# Fitting a nanobody to the N-terminal helix of a carboxymuconolactone decarboxylase-like protein

This site asks a binder to cover a small greasy patch ringed by charge. A helix presents valine, glycine and isoleucine among aspartate and arginines, with a second helix and a loop alongside. Burying the patch can pay off, provided the polar groups around it keep access to water or find a partner.

The target is a carboxymuconolactone decarboxylase-like domain-containing protein from an unclassified Candidatus Rokubacteria bacterium.

Target sequence: MSDDRYQVGLGIKRRLFGEGKEHPVPAGHLAEELLRYTDEWVFGHVYTRPGLDLKTRSMLTVAALTVLGKDDYLRRHIQGALHVGVTPEELKEILMQMAFYGGIPCALKGLRIAHEEITAREQARG

Starting nanobody (VHH): EVQLVESGGGVVQPGGSLRLSCVASRIDFSDNAMAWYRQTPGNQRDWLATILSDGTAYYADSVKGRFTVSRDNAKNTVYLQMNSLRPEDTALYYCRDWDNGYWGQGTLVTVSS

Predicted complex (target, then binder):
């Protein structure tokens, strides 16, 4: 049973971040088990629930990470949000809104990170 | 009472194909993820595939490329198309409501000469 959730969770991570972008943790790392639990429970349980689609869940995650100030995770989830069809304008609207729940400095930092990722994505496309 | 009923099992030669169906009653599963499992005697049920409410599907490595899960929400039915069957695919096949945990009674698939 838990292996089914883990495998579906990995599939959802590939949908969210792109094929080959799972970024596995090396065996023996202190966080190995916790990262596996995240794959199983966040992605294999919560993200399989029908109430919100993947794009909407990605937008909520970006909002939460902005307010929490978790820059490395925020950057990764902005990359994922763009991959699943969140537009640059939608990202801007999320971050503008979060200024009033997490403070203006967190939103400005989030806007910088989003701008960097939007620019990088546009340059890669061509 | 919620009821999941699998059908379409039978005897088939190696390399053959079968399509399994699972019909739900007393539950509208149009919002639910649905899954297929199989079991051989004395073993745990092995996960095969899950299909989300939007039709997105995920597969165990052992069946990827050979099995296809699909759904017809209007008929409250989920399907498992099994191609290139092998003797090791012989098992009792179950559908499951992924979100609520309900199981069907199973349908037997036998792959032998």
């Amino acid at each position: 049973m838990s292996d089914d959730r883990y495998q579906v969770g990995l599939g959802i991570k590939r949908r969210l971040f792109g094929e080959g972008k799972e970024h596995p943790v090396p065996a023996g790392h202190l966080a190995e088990e916790l990262l596996r639990y995240t794959d199983e429970w966040v992605f294999g349980h919560v993200y399989t629930r029908p109430g919100l689609d993947l794009k909407t869940r990605s937008m909520l995650t970006v909002a939460a990470l902005t307010v929490l100030g978790k820059d490395d995770y925020l950057r990764r989830h902005i990359q994922g949000a763009l991959h699943v069809g969140v537009t640059p304008e939608e990202l801007k609207e999320i971050l503008m809104q979060m200024a009033f729940y997490g403070g203006i400095p967190c939103a400005l930092k989030g806007l910088r990170i989003a701008h960097e990722e939007i620019t990088a994505r546009e340059q890669a496309r061509g | 009472e919620v009821q999941l009923v699998e059908s379409g099992g039978g005897v088939v030669q190696p390399g053959g194909s079968l399509r399994l169906s699972c019909v739900a009653s007393r539950i509208d599963f149009s919002d639910n993820a649905m899954a297929w499992y199989r079991q051989t005697p004395g073993n745990q049920r092995d996960w095969l595939a899950t299909i989300l409410s939007d039709g997105t599907a995920y597969y165990a490595d052992s069946v990827k490329g050979r099995f296809t899960v699909s759904r017809d929400n209007a008929k409250n039915t989920v399907y498992l198309q099994m191609n290139s069957l092998r003797p090791e695919d012989t098992a009792l096949y179950y559908c499951r409501d992924w979100d609520n945990g309900y199981w069907g009674q199973g349908t037997l698939v036998t792959v032998s000469s």

Every structure here is predicted, and every binding outcome is computed from those structures rather than measured. Numbering is sequential along each chain, with no antibody scheme applied.

In the starting model, binder W47, T50, Y58 and W98 surround target V8. Binder Y37 hydrogen-bonds to target D4, while binder L52 rests on target T48. All substitutions are in the binder, and each mutant is built from and compared with the incumbent, the best design so far.

## D54->W

D54->W in CDR2 is predicted to be damaging. The aspartate only grazes target R15, whereas tryptophan lies against target R49 and P50. Binder Y58 loses its packing and hydrogen bond to target R15, which bonds to binder T56 instead. The new loop contact apparently does not pay for that disturbance and the lost negative charge.

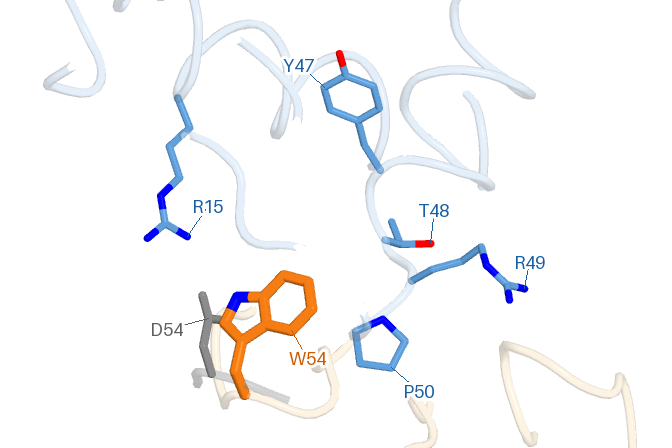
D54->W near target R15, R49 and P50, with the old side chain gray, the new one orange and target residues blue. Here and below, any dashes link polar atoms that lie close in one sampled model; some don't hold up in repeat predictions, and the text doesn't count them.

## W98->Y

In CDR3, W98->Y is predicted to be damaging. Tyrosine keeps the packing on target D4, R5 and V8 and the backbone hydrogen bond to R5, but trades a bond to target T48 for one to the backbone of G44. Binder W47 also loses target V8, and binder Y58 stops packing on target I12 and R15. The smaller ring may seat the whole binder differently.

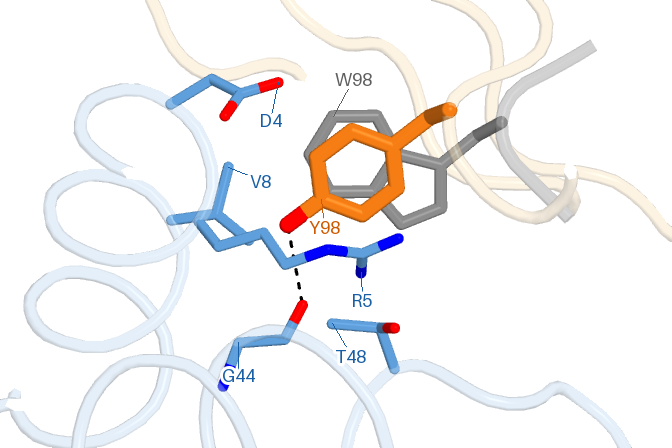
W98->Y with target D4, R5, V8, G44 and T48.

## T56->P

T56->P is predicted to be tolerated, with essentially no change. Both residues sit against target R15 from CDR2, suggesting that the threonine hydroxyl is dispensable. The incumbent stays.

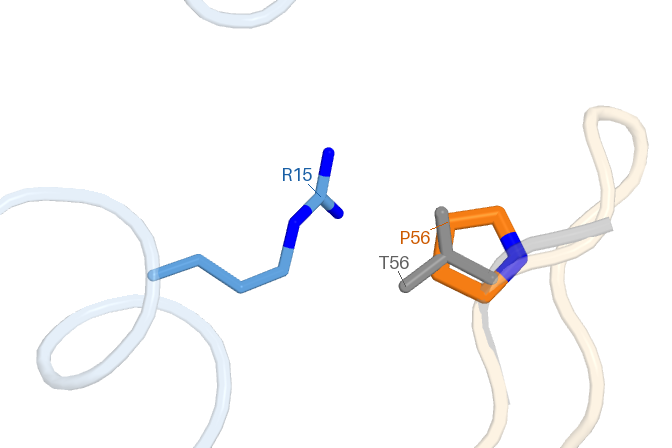
T56->P beside target R15.

## D31->K, L52->N, Y58->T and W98->Q

Together, D31->K, L52->N, Y58->T and W98->Q are predicted to be severely damaging, and no reliable complex emerges. The original residues cover target P50, T48 and much of the first helix. Replacing a leucine and two aromatics with smaller polar groups plausibly removes too much nonpolar surface, though no single substitution can be blamed.

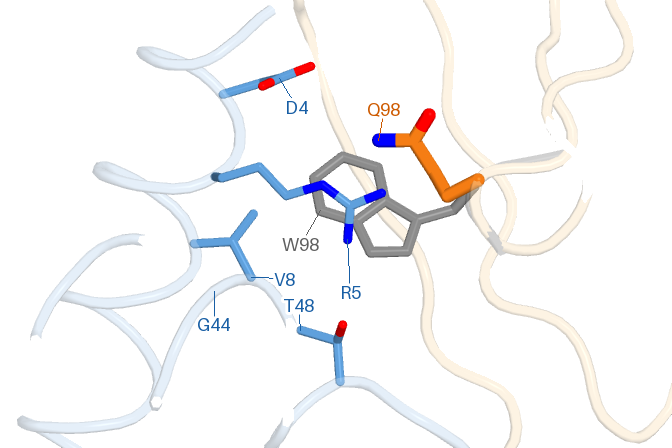
W98->Q laid onto the earlier design's pose, with target D4, R5, V8 and T48.

## R96->M

The prediction for R96->M is severely damaging, with the binder's placement left uncertain. This CDR3 arginine merely brushes target M1, so direct contacts do not explain the result. It may support the loop's shape or contribute useful charge.

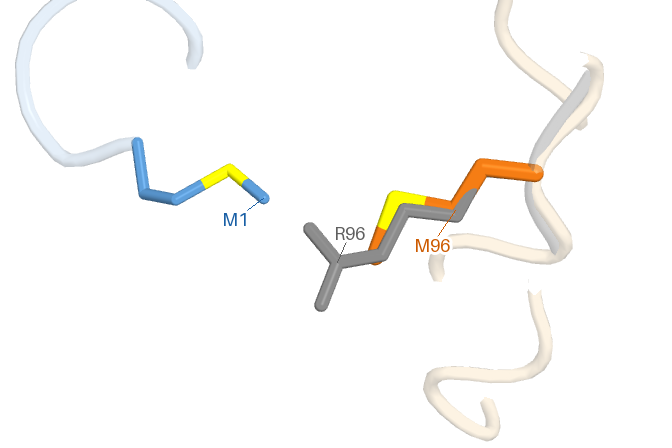
R96->M laid onto the earlier design's pose, near target M1.

## R96->N

R96->N is predicted to be damaging. Asparagine makes no consistent target contact. Binder D54 gains a salt bridge to target R15, while binder Y58 stops packing on that arginine. Since neither methionine nor asparagine substitutes well, R96 probably has an indirect role.

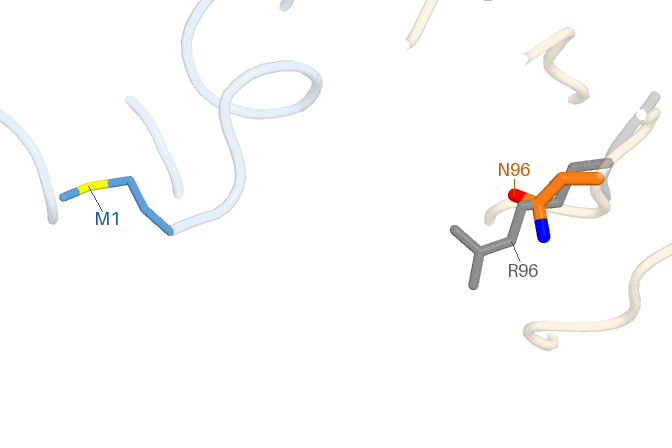
R96->N near target M1.

## W98->F

For W98->F, the predicted effect is damaging. Phenylalanine preserves the packing on target D4, R5 and V8 and the backbone bond to R5, but cannot hydrogen-bond to target T48. Tyrosine offers a donor and also falls short, so the indole's size and donor geometry may both matter.

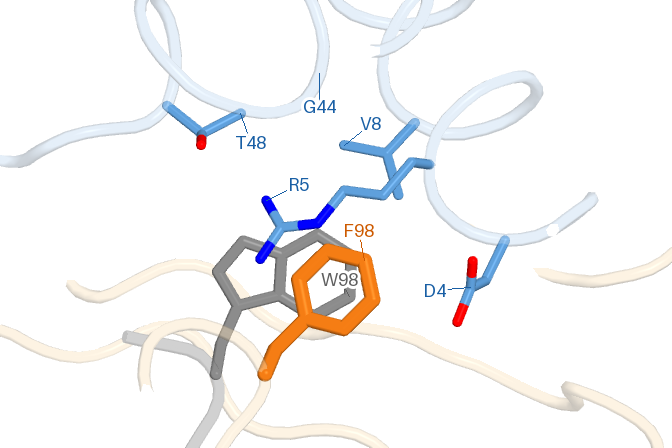
W98->F with target D4, R5, V8 and T48.

## D54->Q

D54->Q is predicted to be severely damaging, leaving no dependable binding arrangement. Aspartate's faint contact with target R15 hardly accounts for this. Both replacements here remove a negative charge near that arginine, and both may upset the CDR2 turn, where aspartate often stabilizes the backbone.

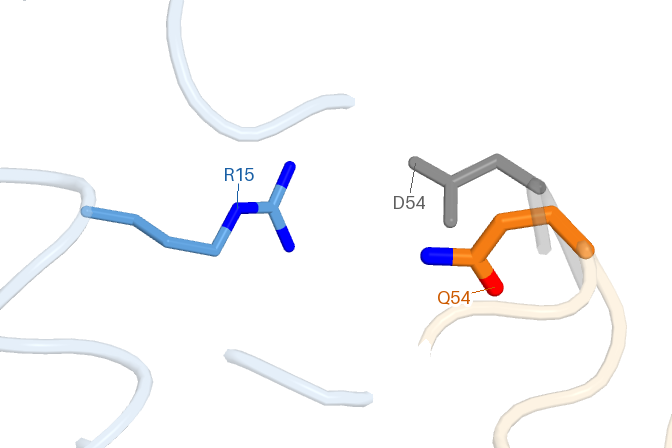
D54->Q beside target R15.

## S53->L, D54->Q, Y58->L and R96->F

The combination of S53->L, D54->Q, Y58->L and R96->F is predicted to be severely damaging, with no trustworthy docking. Binder S53, D54 and R96 have only glancing contacts, but Y58 spans target V8, G11, I12 and R15. Losing that ring could hurt, although D54->Q alone already gives a comparable result.

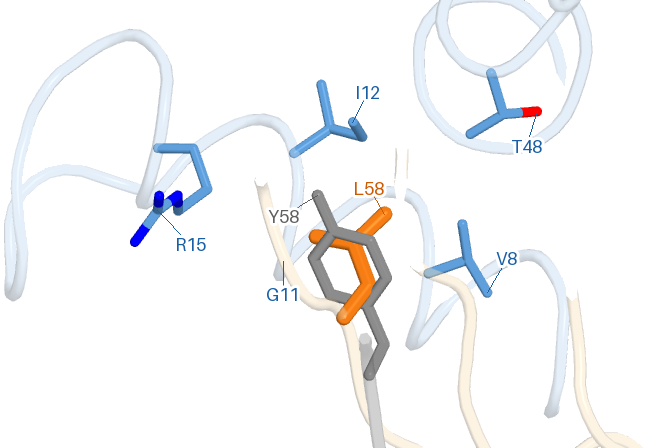
Y58->L with target V8, G11, I12 and R15.

## D31->R

D31->R in CDR1 is predicted to be advantageous, and this mutant becomes the incumbent. Aspartate packs on target P50, while arginine only skims P50 and G51, so local contacts do not explain the gain. Elsewhere, binder D54 forms a salt bridge with target R15. That could contribute, although the same bridge appears with the damaging R96->N.

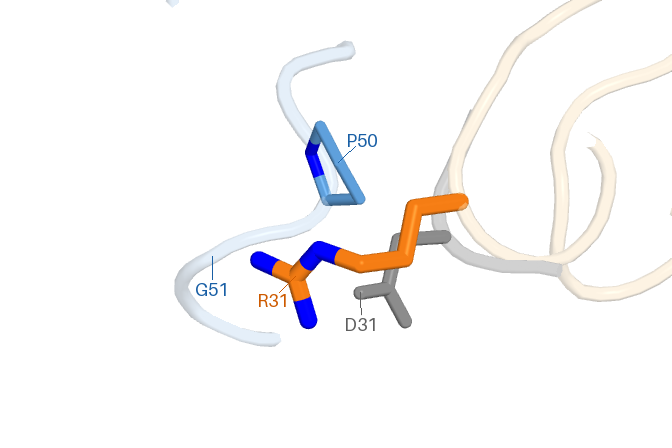
D31->R beside target P50 and G51.

## R31->S, L52->R, S53->D and Y58->W

Combining R31->S, L52->R, S53->D and Y58->W is predicted to be severely damaging, and the model cannot settle on a complex. The set removes the newly adopted arginine, puts charges where CDR2 meets target T48 and P50, and enlarges the ring over target V8, G11 and I12. Crowding or buried charge could be responsible, but the effects are inseparable.

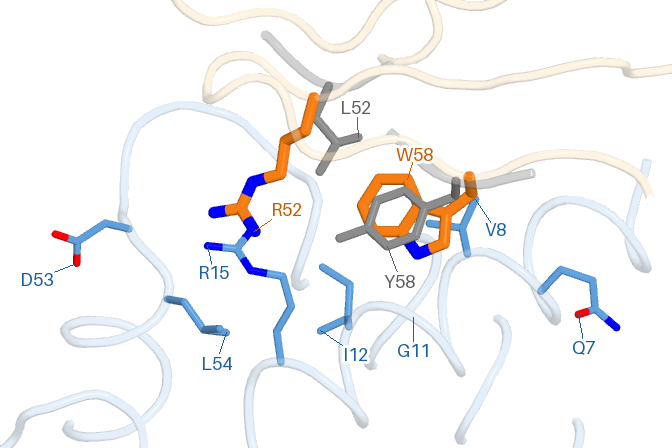
Y58->W and L52->R with target residues including V8, G11, I12 and R15.

## W98->F in the R31 background

With R31 present, W98->F is again predicted to be damaging. In this incumbent, tryptophan hydrogen-bonds to target D4 and packs on target T48. Phenylalanine loses both interactions while keeping the packing on target D4, R5 and V8 and the backbone bond to R5. Binder T50 gains contact with target V8, evidently too little compensation.

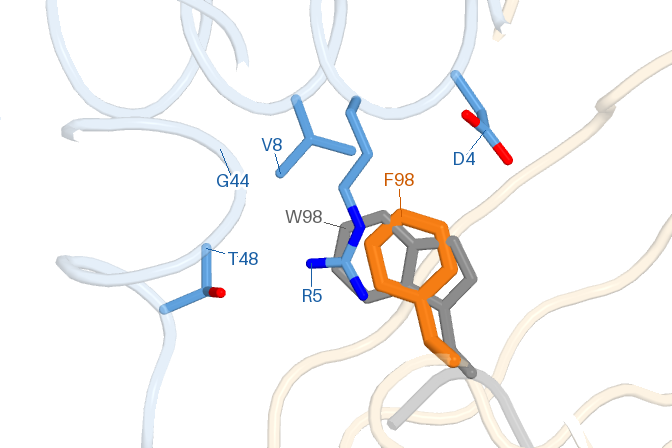
W98->F with target D4, R5, V8, G44 and T48.

## W98->H

W98->H is predicted to be severely damaging and yields no credible placement. Histidine can donate a hydrogen bond, but its small, polar ring probably cannot cover the space between target D4, R5, V8 and T48 as the indole does.

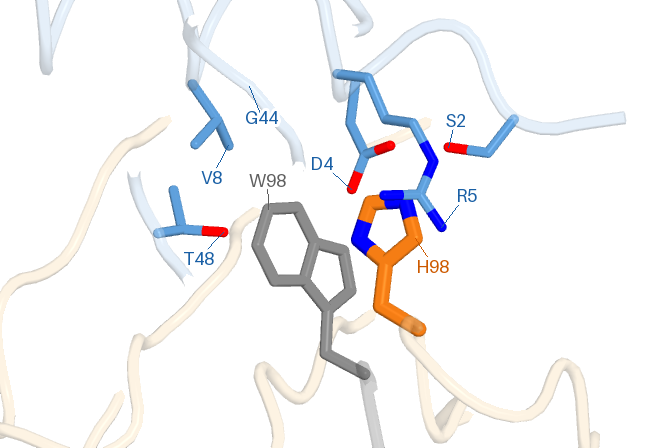
W98->H among target D4, R5, V8 and T48.

## Y58->F

Y58->F is predicted to be advantageous and joins R31 in the new incumbent. The ring stays on target V8, G11 and I12, and packs against target R15 in place of hydrogen-bonding to it. The gain comes even though binder D54 loses its salt bridge and binder W98 its packing on target T48. Without a hydroxyl to accommodate, the ring may sit more comfortably against the nonpolar patch and the arginine's aliphatic stem.

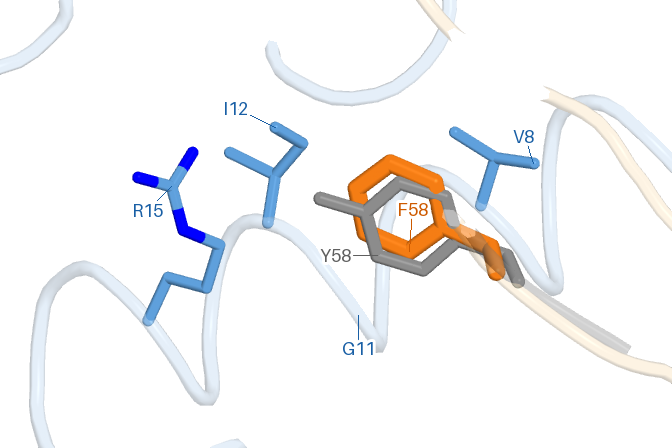
Y58->F against target V8, G11, I12 and R15.

## A33->G, T56->A, D99->Q and N100->D

As a group, A33->G, T56->A, D99->Q and N100->D are predicted to be advantageous, and all four pass into the incumbent. In CDR3, D99 only grazes target R5, whereas Q99 hydrogen-bonds to the backbone of target T48 and packs on P50. Binder A56 still touches target R15, and positions 33 and 100 have no persistent target contact before or after.

Binder D54 regains its salt bridge, and binder W98 switches its side-chain hydrogen bond from target D4 to T48. Glutamine's reach makes an appealing explanation, but no mutant isolates it.

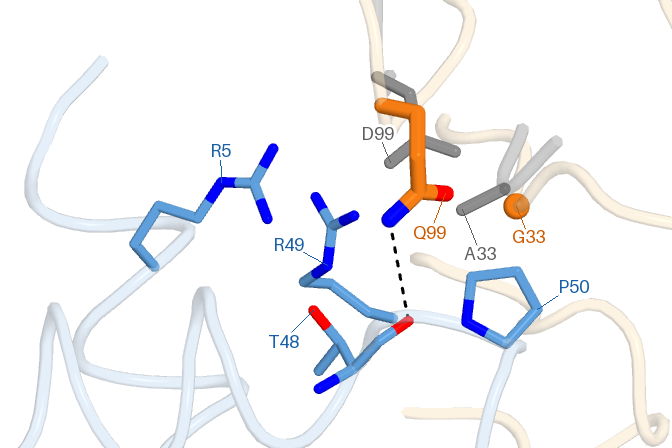
D99->Q and A33->G with target R5, T48, R49 and P50.

## L52->F, S53->I, D54->E and R96->Y

L52->F, S53->I, D54->E and R96->Y are jointly predicted to be severely damaging, with no convincing complex. They add bulk near target T48 and P50, lengthen the acid paired with target R15, and replace the arginine near target M1 and D4. Positions 54 and 96 are each sensitive alone, but the cause here remains unresolved.

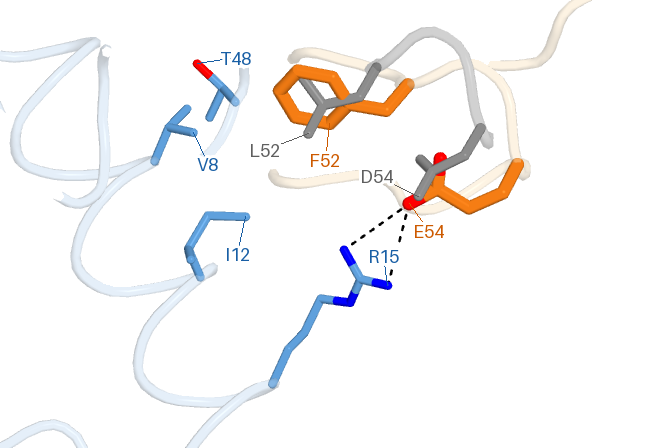
L52->F and D54->E with target V8, I12, R15 and T48.

## R31->H

The prediction is that R31->H is tolerated, neither better nor worse. Histidine brushes target P50 and loses arginine's faint contact with G51. This peripheral position seems not to need arginine specifically, though the incumbent keeps it.

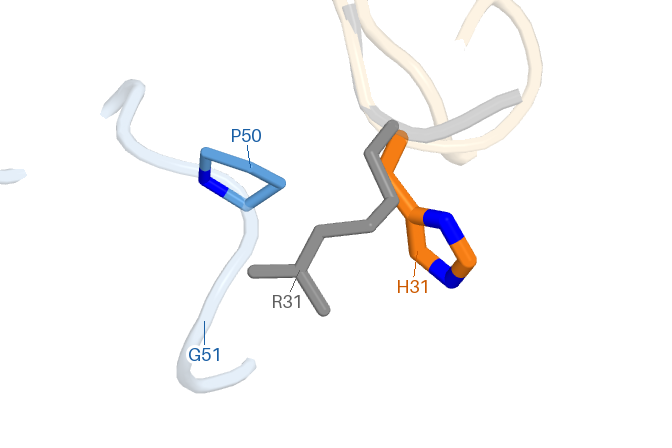
R31->H beside target P50 and G51.

## T50->M, S53->R, A56->Q and R96->K

Taken together, T50->M, S53->R, A56->Q and R96->K are predicted to be damaging. Binder M50 keeps the contact with target V8, and R53 packs on target P50 and bonds to its backbone. Binder Q56 and the backbone of A57 both hydrogen-bond to target R15. However, binder D54 loses its salt bridge, and K96 lacks arginine's light contacts with target M1 and D4. Added hydrogen bonds do not guarantee improvement, and the responsible substitution is unknown.

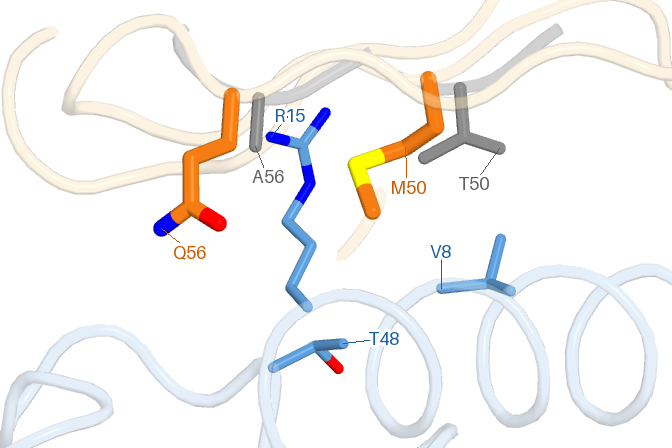
A56->Q and T50->M with target V8, R15 and T48.

## The resulting design

The best design carries D31->R, A33->G, T56->A, Y58->F, D99->Q and N100->D. It is predicted to be far better than the start, with a confidently modelled interface.

Final sequence: EVQLVESGGGVVQPGGSLRLSCVASRIDFSRNGMAWYRQTPGNQRDWLATILSDGAAFYADSVKGRFTVSRDNAKNTVYLQMNSLRPEDTALYYCRDWQDGYWGQGTLVTVSS

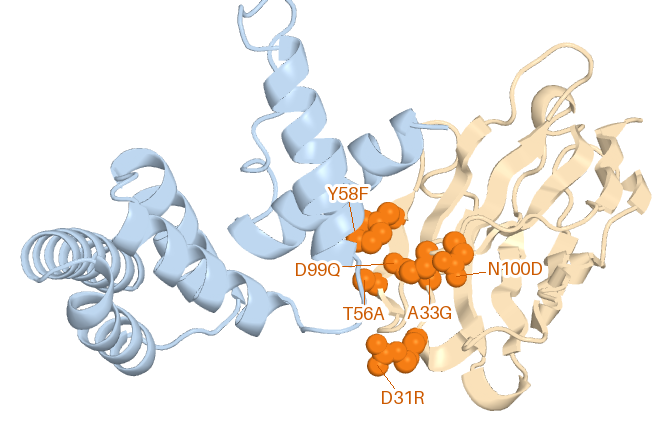
The whole final complex, with the target pale blue, the binder pale orange and side chains differing from the start as orange spheres.

## What this target wants

The predictions favor aromatic coverage of the first helix around target V8. Binder position 58 does best with phenylalanine across target V8, G11, I12 and R15. Position 98 needs tryptophan, which covers target D4, R5 and V8 while hydrogen-bonding to T48. Binder W47, T50, Y37 and W103 complete this face, though their individual importance is untested.

Around that core, the models favor a short acid at binder 54 near target R15, and arginine at 96 despite its sparse contacts. Binder L52 and Q99 suit the target's T48 and P50 region, with Q99 supported only as part of a group. There is more freedom at 56, and at 31, where arginine or histidine serves.

The predictions argue against smaller rings at 98, replacing D54 or R96, and assuming that extra polar contacts with target R15 will strengthen binding.